The target was a glutaredoxin domain-containing protein from Verrucomicrobiota.

Target sequence: MHRNTPTLYIQSGSHACREAMAFFAQHGVSLDVRKVDDSPQNLQRLLEVTEQTETPTFVYKDCIITDFTIEEFLDEIQTYPDILRDLGLSLEALED

Starting nanobody, numbered sequentially along the chain: QVQLVESGGGLVQPGGSLRLSCAASGITFSLSSSGWYRQAPGKQRELVARSTASGITDYADSVKGRFTISRDNDKSTVYLQMNSLKPEDTAVYYCNINYFDERRDQLYDSWGQGTQVTVSS

Predicted complex (target, then binder):
């Protein structure tokens, strides 16, 4: 169990997944990235944990954000201040 | 293939200063984020300082005001300036680089081999 590492479920060829990966890389958020399109185990894990299969899907502690654009991610994650702090994301930096 | 070369560690007396360097190659460094982590004997690796691609920084509470992370995009290098060093800063320090390579559709989370910092009276 990776308490300090969020999991990001992605699929190949998705613009939203690429934007998510670029965002997290540029903002210093380390991820356990799991592709669902070439791993039945990753797809099954996504379904078990989140009860759906859309991507990108972010899972960290009690926070599950599914099928998101970065704008949607930022809107949702702001309601999890402890998770924002764990990720090292600054609301001031995100306003840019 | 991301390659990281760390340098700048060593032995220093309490109150002293060191500057760590981590030179990255094989990436577009200006699109990467960087961090310094440390691990003391018997402890878990912990975040020390990090910088986003745009230069927004974050620090562990125990080092705020004493350590400064900085980046030089022209040299593809991230630095950690460590001032007012204390014995509890003794650890192996690791550079971390995160980079998304759009051409390969590949996320890299790369780590240096570590450099020892020892603060001893």
């Amino acid at each position: 169990m990776h308490r300090n590492t969020p999991t990001l479920y992605i699929q190949s060829g998705s613009h939203a997944c690429r934007e998510a990966m670029a965002f997290f890389a540029q903002h210093g958020v380390s991820l356990d990235v799991r592709k669902v399109d070439d791993s039945p185990q990753n797809l099954q894990r996504l379904l078990e944990v989140t009860e759906q299969t859309e991507t990108p899907t972010f899972v960290y502690k009690d926070c599950i954000i599914t099928d998101f654009t970065i704008e949607e991610f930022l809107d949702e994650i702001q309601t999890y201040p402890d998770i924002l702090r764990d990720l090292g994301l600054s609301l001031e930096a995100l306003e840019d | 293939q991301v390659q990281l070369v760390e340098s700048g560690g060593g032995l220093v007396q309490p109150g002293g200063s060191l500057r760590l360097s981590c030179a990255a190659s094989g990436i577009t460094f200006s699109l990467s984020s960087s961090g310094w982590y440390r691990q003391a004997p018997g402890k878990q690796r912990e975040l020390v300082a990090r910088s986003t691609a745009s230069g927004i920084t974050d620090y562990a509470d125990s080092v705020k005001g004493r350590f400064t992370i900085s980046r030089d995009n022209d040299k593809s290098t991230v630095y950690l300036q460590m001032n007012s060093l204390k014995p509890e800063d003794t650890a192996v320090y690791y550079c971390n680089i995160n980079y998304f390579d759009e051409r390969r559709d590949q996320l890299y989370d790369s780590w240096g081999q570590g450099t020892q910092v020892t603060v001893s009276s």

All structures, and all effects of mutations on binding, were computed rather than measured.

The first round introduced D105E and L107R into the binder's third complementarity-determining region (CDR3), and predicted affinity fell sharply. In the starting design, Asp105 formed a salt bridge with target Arg18, while Leu107 lay against target Ala25 and Leu31. The variant could not be placed reliably on the target. Arginine may have suited that nonpolar patch poorly, although the two mutations were not separated. The starting design remained the parent sequence.

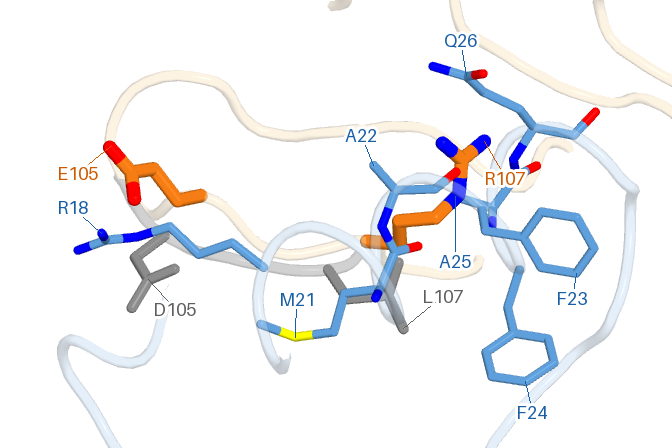
L107R and D105E overlaid on the parent pose near target Arg18, Met21 and Ala25, with old side chains in gray, new ones in orange and target residues in blue. Here and below, any dashes link polar atoms that lie close in one sampled model; the text counts only contacts that most of the models share.

Round 2 combined S33T in CDR1 with A53L in CDR2, a pair computed to be strongly unfavorable. Binder Ser33 had hydrogen-bonded to the backbone of target Ala25 and Gly28, and Ala53 had shared a main-chain hydrogen bond with target Gln26. No dependable model of the variant complex emerged, but such a close approach to the target backbone plausibly left little room for larger side chains.

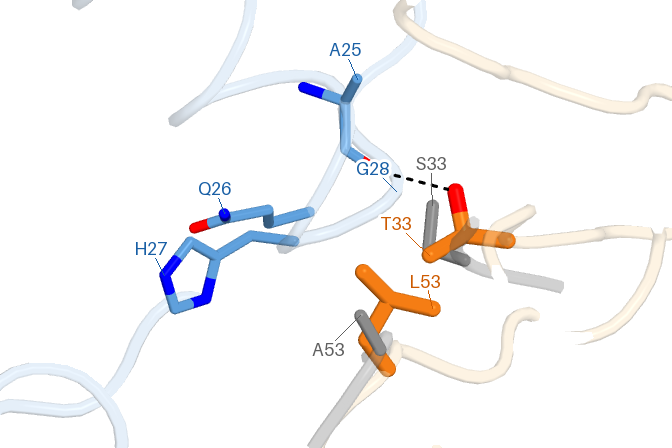
S33T and A53L beside target Ala25, Gln26, His27 and Gly28.

In round 3, the CDR3 mutations F100W and D105S gave a variant that greatly underperformed in silico. Phe100 had covered Arg18, Met21 and Ala22 on a target helix, and Asp105 had paired with the same arginine. The new binding geometry was uncertain. Serine cannot form a salt bridge and tryptophan needs more space than phenylalanine, so either mutation could have been responsible.

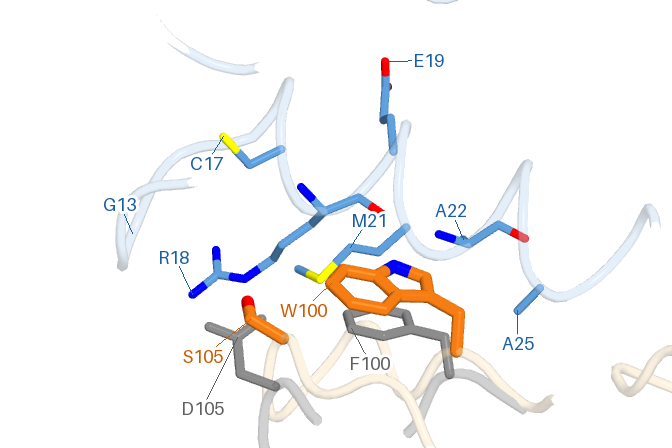
F100W and D105S overlaid on the parent pose near target Arg18, Met21 and Ala22.

Round 4 paired R104Y with D105E in CDR3, and predicted affinity rose. Glu105 kept the salt bridge to target Arg18 and, being one methylene longer than aspartate, also rested against that residue and reached the backbone of target Gly13 with a hydrogen bond. Position 104 made no persistent contact before or after. The contacts therefore pointed to the glutamate, though a contribution from Tyr104 could not be excluded. The result also made L107R the likelier cause of the loss in round 1. Both mutations entered the parent sequence.

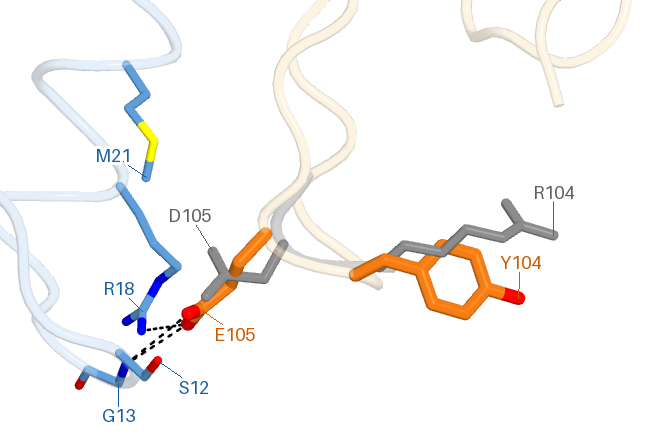
D105E and R104Y with target Ser12, Gly13, Arg18 and Met21.

With L107M alone in round 5, the nanobody was predicted to bind more tightly. In the parent sequence, this CDR3 leucine contacted only target Ala25, whereas methionine also reached target Met21 and Val33. Its flexible, unbranched side chain appeared better able to follow the nonpolar surface between helix and strand. Met107 was carried forward.

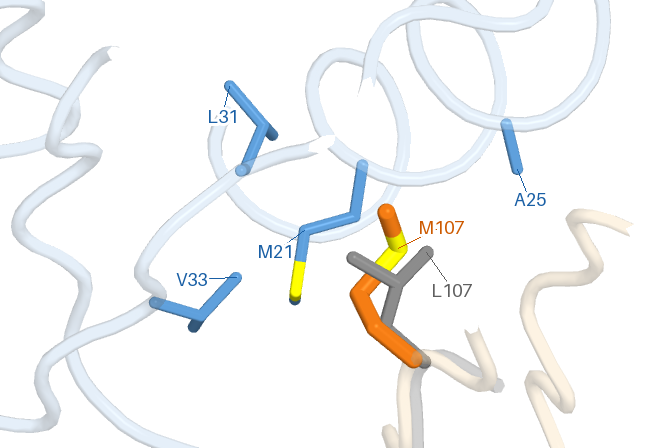
L107M among target Met21, Ala25, Leu31 and Val33.

Round 6 tested S33Q in CDR1 and E105Q in CDR3, which together were computed to be highly unfavorable. Ser33 had bonded to the backbone of target Ala25 and Gly28, and Glu105 had engaged target Gly13 and Arg18. The variant had no well-defined placement. Glutamine may have crowded the first site, and at the second it removed the charge needed for a salt bridge.

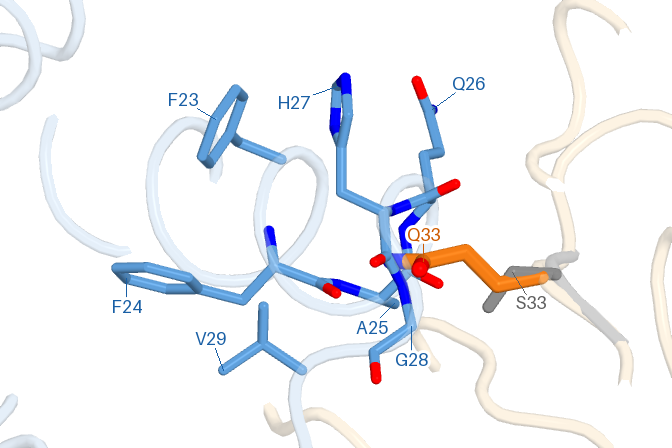
S33Q superimposed on the parent pose beside target Ala25, Gln26 and Gly28.

The CDR2 mutations T52V and I56V followed in round 7, and the variant was predicted to bind more weakly. Val52 lay against target His27 as threonine had, but Val56 only grazed target Ala93, against which the longer isoleucine had rested. Binder Ser33 also lost its packing with target Gln26. Looser packing could account for the decline, as could removal of the threonine hydroxyl.

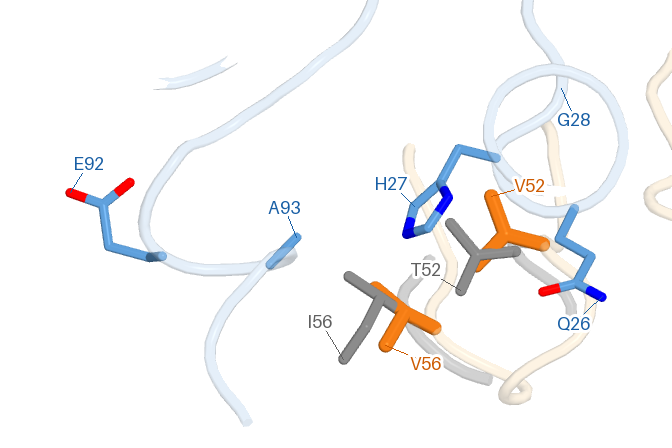
T52V and I56V near target His27, Glu92 and Ala93.

In round 8, F100T and D109E were made in CDR3, and predicted affinity fell. Of the target residues that Phe100 had covered, Thr100 retained Met21 but not Arg18 or Ala22. Glu109 made only marginal contact with target Ser30, to which Asp109 had hydrogen-bonded. The binder shifted, bringing Tyr104 onto the helix surface vacated by phenylalanine, while Glu105 lost its hold on target Gly13 and Arg18. The substitute aromatic ring apparently did not make up for these losses.

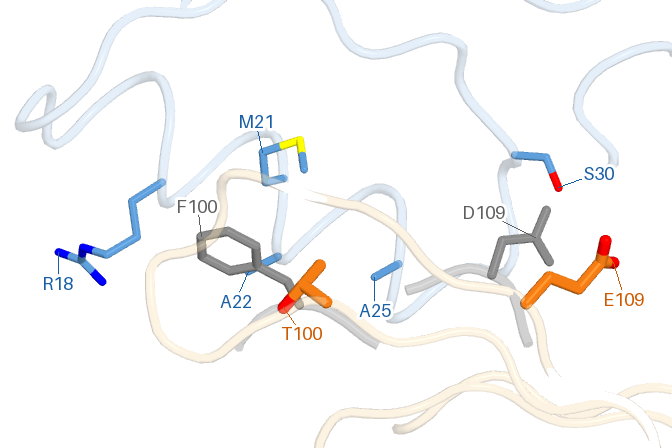
F100T and D109E with target Arg18, Met21, Ala22 and Ser30.

Round 9 brought L31F into CDR1 and R50Y into CDR2, and the design underperformed by a wide margin in silico. Binder Leu31 had only brushed target Gln26, whereas Arg50 had donated a hydrogen bond to the backbone of target Gly88. The new contacts could not be assigned with confidence. Tyrosine may have been unable to reproduce that bond, but the added bulk at position 31 remained another explanation.

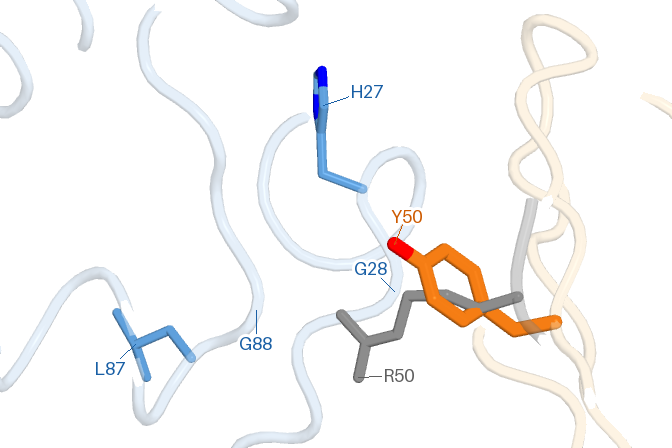
R50Y near target His27, Gly28, Leu87 and Gly88.

After S33G in CDR1 and E105R in CDR3 were introduced in round 10, predicted affinity dropped steeply. No trustworthy complex was obtained, leaving only the earlier contacts as a guide. Glycine lacked the hydroxyl with which Ser33 had engaged the backbone of target Ala25 and Gly28, and Arg105 would be expected to repel target Arg18, which glutamate had attracted.

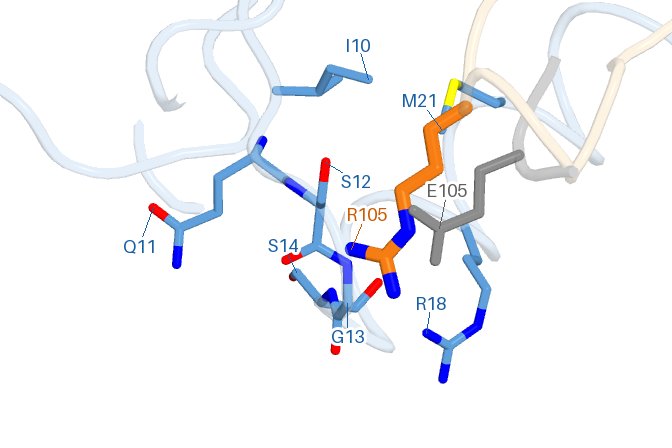
E105R overlaid on the parent pose near target Gly13, Arg18 and Met21.

Round 11 combined T28D in CDR1 with N98W in CDR3, and the variant outperformed the parent sequence in silico. Asn98 had contacted target Ala25 and Gly28. Trp98 instead extended along the target loop through Gly28, Val29, Ser30 and Leu31, and hydrogen-bonded to the Val29 backbone. An indole offers both a broad face and a hydrogen-bond donor, which probably suited this exposed stretch of main chain.

In CDR1, binder Ser30 and Leu31 gained contacts with target Gln26, and Ser33 exchanged its packing against Gln26 for a main-chain bond with target Ala25. The bond from binder Asp109 to target Ser30 was lost. Because binder position 28 had no lasting contact in either form, tryptophan was the more likely contributor, although it was not tested alone. Both mutations were retained.

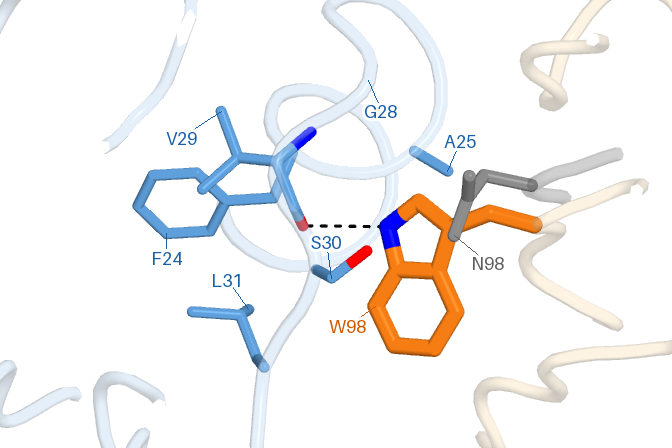
N98W alongside target Gly28, Val29, Ser30 and Leu31.

The single CDR2 mutation of round 12, A53Q, was computed to be very unfavorable. Ala53 had sat against target Gln26, close enough for their backbones to hydrogen-bond, and the glutamine variant found no convincing orientation. Together with the leucine variant of round 2, this suggested that the position needed a small side chain.

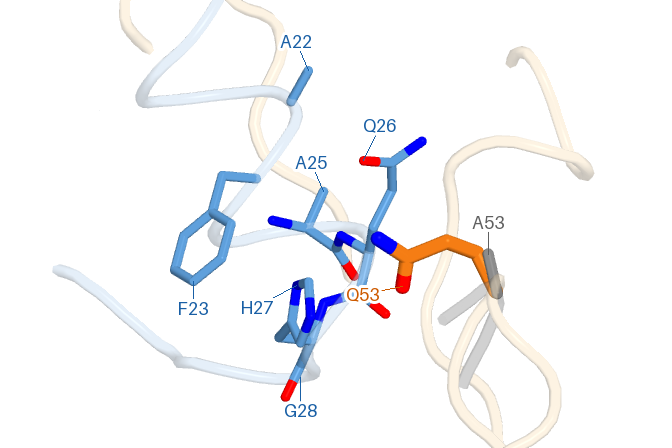
A53Q superimposed on the parent pose beside target Ala25, Gln26 and His27.

Round 13 introduced R50K in CDR2 and E105P in CDR3, giving a nanobody predicted to bind far more weakly. Arg50 had bonded to the backbone of target Gly88. Glu105, besides engaging target Gly13 and Arg18, by now used its own backbone to hydrogen-bond with target Lys35. The variant's binding mode was unresolved. Proline removed the charge and would constrain the loop, while the shorter lysine might not have reached Gly88.

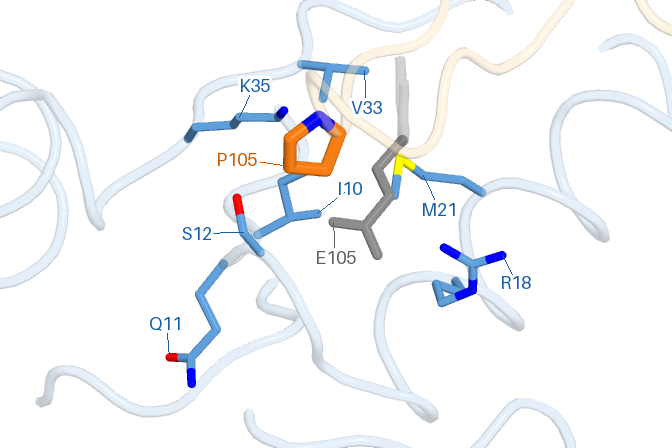
E105P overlaid on the parent pose near target Arg18, Met21 and Lys35.

In round 14, E105T was made on its own, and predicted affinity fell markedly. Thr105 rested against target Met21 and Lys35, but had neither the salt bridge to Arg18 nor the hydrogen bonds to Gly13 and Lys35. Elsewhere, binder Gln106 gained contact with target Val33, and Ser54 lost a hydrogen bond to target Gln26. This round isolated the value of Glu105 and implied that packing by a short, neutral residue could not replace its polar interactions.

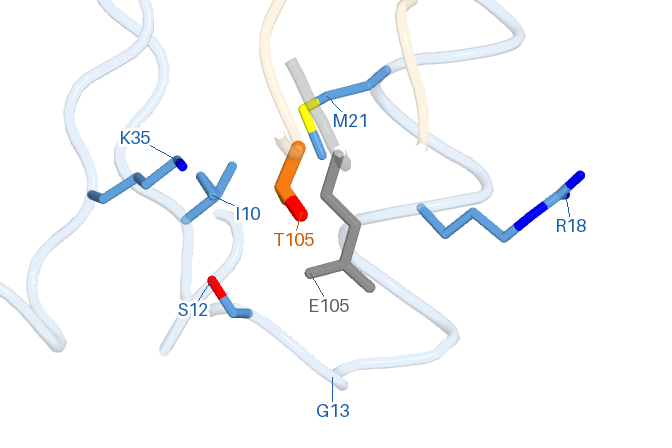
E105T with target Gly13, Arg18, Met21 and Lys35.

Round 15 paired L31F in CDR1 with W98G in CDR3, and the result underperformed severely in silico. Gly98 gave up the contacts along the target loop from Gly28 to Leu31 and scarcely reached target Ala25. Phe31 stayed against target Gln26 but lost the contact that leucine had made with Ala22. Binder Ser30, Ser33 and Ser54 all lost backbone hydrogen bonds, although Met107 gained contact with target Leu31. Removal of the indole seemed the likeliest cause, with the caveat that L31F had also featured in the large decline of round 9.

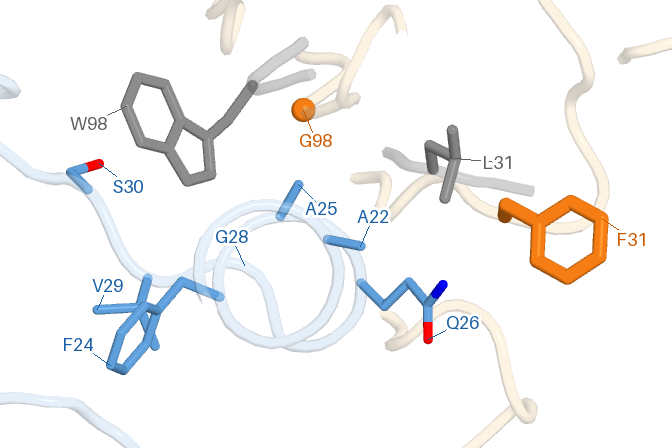
W98G and L31F near target Ala22, Gln26, Gly28, Val29 and Ser30.

The CDR3 mutations Y99F and E105Q, tested in round 16, were computed to be unfavorable. Either aromatic residue at position 99 only skimmed target Ala25. Gln105 made glancing contacts with target Ile10, Arg18, Met21 and Lys35 in place of glutamate's salt bridge and hydrogen bonds. Binder Trp98, Gln106 and Met107 gained some packing, while binder Leu31 and Ser54 lost interactions with target Gln26. Since glutamine is nearly the same size as glutamate, the result suggested that charge mattered at position 105.

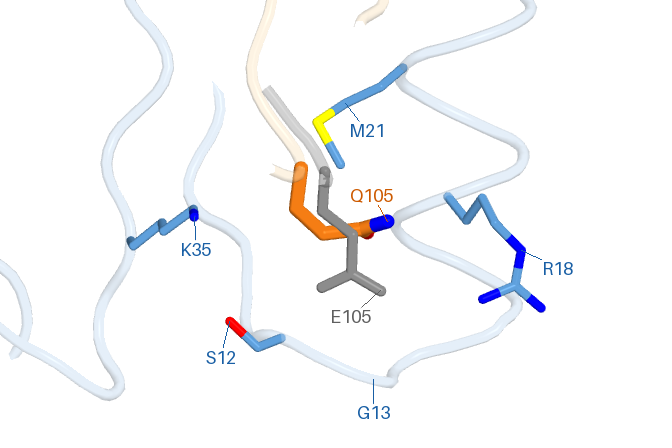
E105Q beside target Gly13, Arg18, Met21 and Lys35.

Round 17 combined S30D in CDR1 with Y99F in CDR3, and predicted affinity was essentially unchanged. Binder residue 30 bonded to target Gln26 through its backbone, which aspartate could do as readily as serine, and Phe99 remained at the fringe of target Ala25. Ser54 lost its contacts with target Gln26 and His27, while Trp98, Glu105 and Gln106 gained packing. The apparent tolerance of Y99F pointed to E105Q as the cost in the preceding round. The parent sequence was kept.

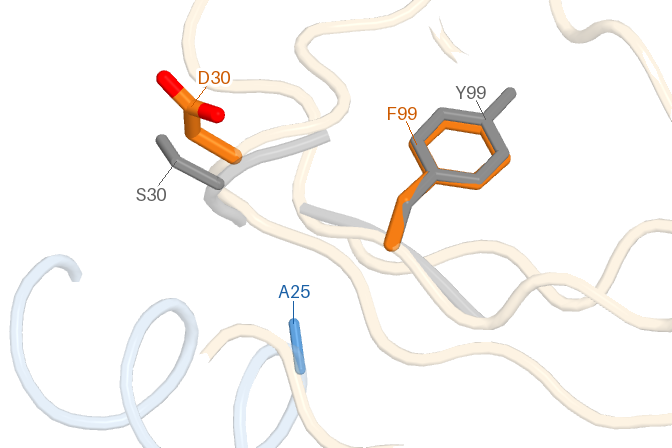
S30D and Y99F with target Ala25.

With F100D in round 18, the nanobody was predicted to bind much more weakly. The CDR3 phenyl ring had lain across target Arg18, Met21 and Ala22, and the aspartate variant could not be positioned with any certainty. Despite the nearby arginine, this part of the helix appeared to call for nonpolar coverage rather than another negative charge, in keeping with the decline that accompanied threonine in round 8.

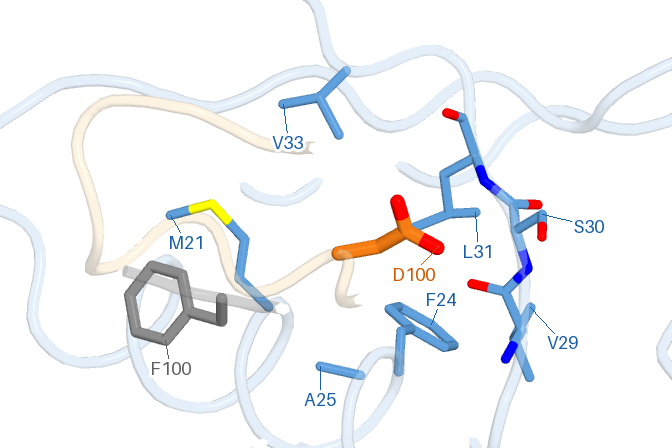
F100D overlaid on the parent pose near target Met21, Phe24 and Ala25.

Round 19 made T52L in CDR2 and Y99H in CDR3, and predicted affinity fell sharply. Leu52 still lay against target His27, and His99, like tyrosine, hardly met target Ala25. Glu105 gained contact with target Ser12, while binder Leu31 and Ser54 lost interactions with target Gln26. The same Ser54 bonds had disappeared without penalty in round 17, so the contacts did not explain the size of this decline.

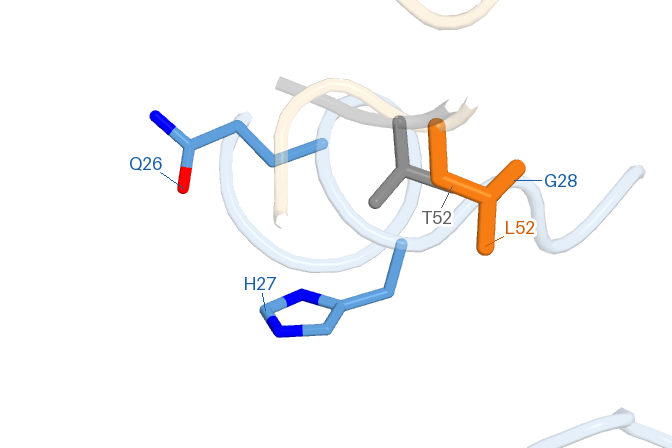
T52L beside target Gln26, His27 and Gly28.

The best design overall was the parent sequence established in round 11. It carried T28D, N98W, R104Y, D105E and L107M, far outperformed the starting nanobody in silico, and had a confidently modelled interface.

Final sequence: QVQLVESGGGLVQPGGSLRLSCAASGIDFSLSSSGWYRQAPGKQRELVARSTASGITDYADSVKGRFTISRDNDKSTVYLQMNSLKPEDTAVYYCNIWYFDERYEQMYDSWGQGTQVTVSS

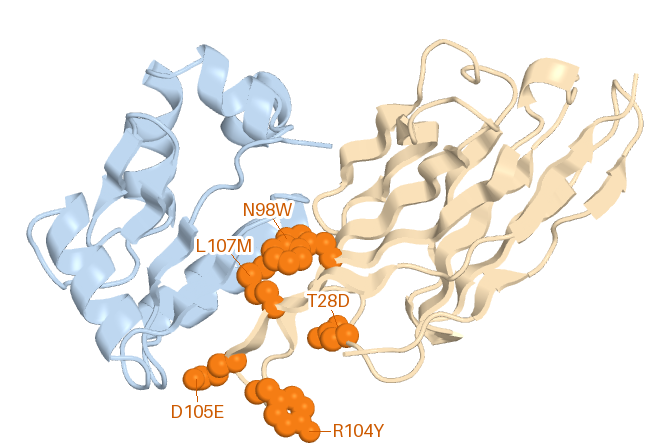
The whole final complex, with the target in pale blue, the binder in pale orange and side chains that differ from the start as orange spheres.

Taken together, the predictions favored a binder whose CDR3 covered the target helix from Arg18 to Ala25 and the loop that follows it. At position 105 they favored glutamate, with the charge to pair with target Arg18 and the length to reach Gly13. Nonpolar coverage of the helix came from phenylalanine at 100 and a flexible methionine at 107, while tryptophan at 98 appeared to suit the loop through both packing and a backbone hydrogen bond. Around target Ala25 to Gly28, the preferred designs kept the small Ser33 and Ala53, which allowed the two backbones to meet. Arg50, Thr52 and Ile56 were also best left in place, although for these residues, as for Ser33, the evidence came only from paired mutations.

The predictions argued against removing or reversing the charge at binder position 105, placing small polar residues at 100, and enlarging residue 53. Less directly, they disfavored a positive charge at 107 and loss of the large side chain at 98. Substitutions seemed easiest to accommodate where a binder side chain did not itself engage the target, as at positions 28, 30 and 104.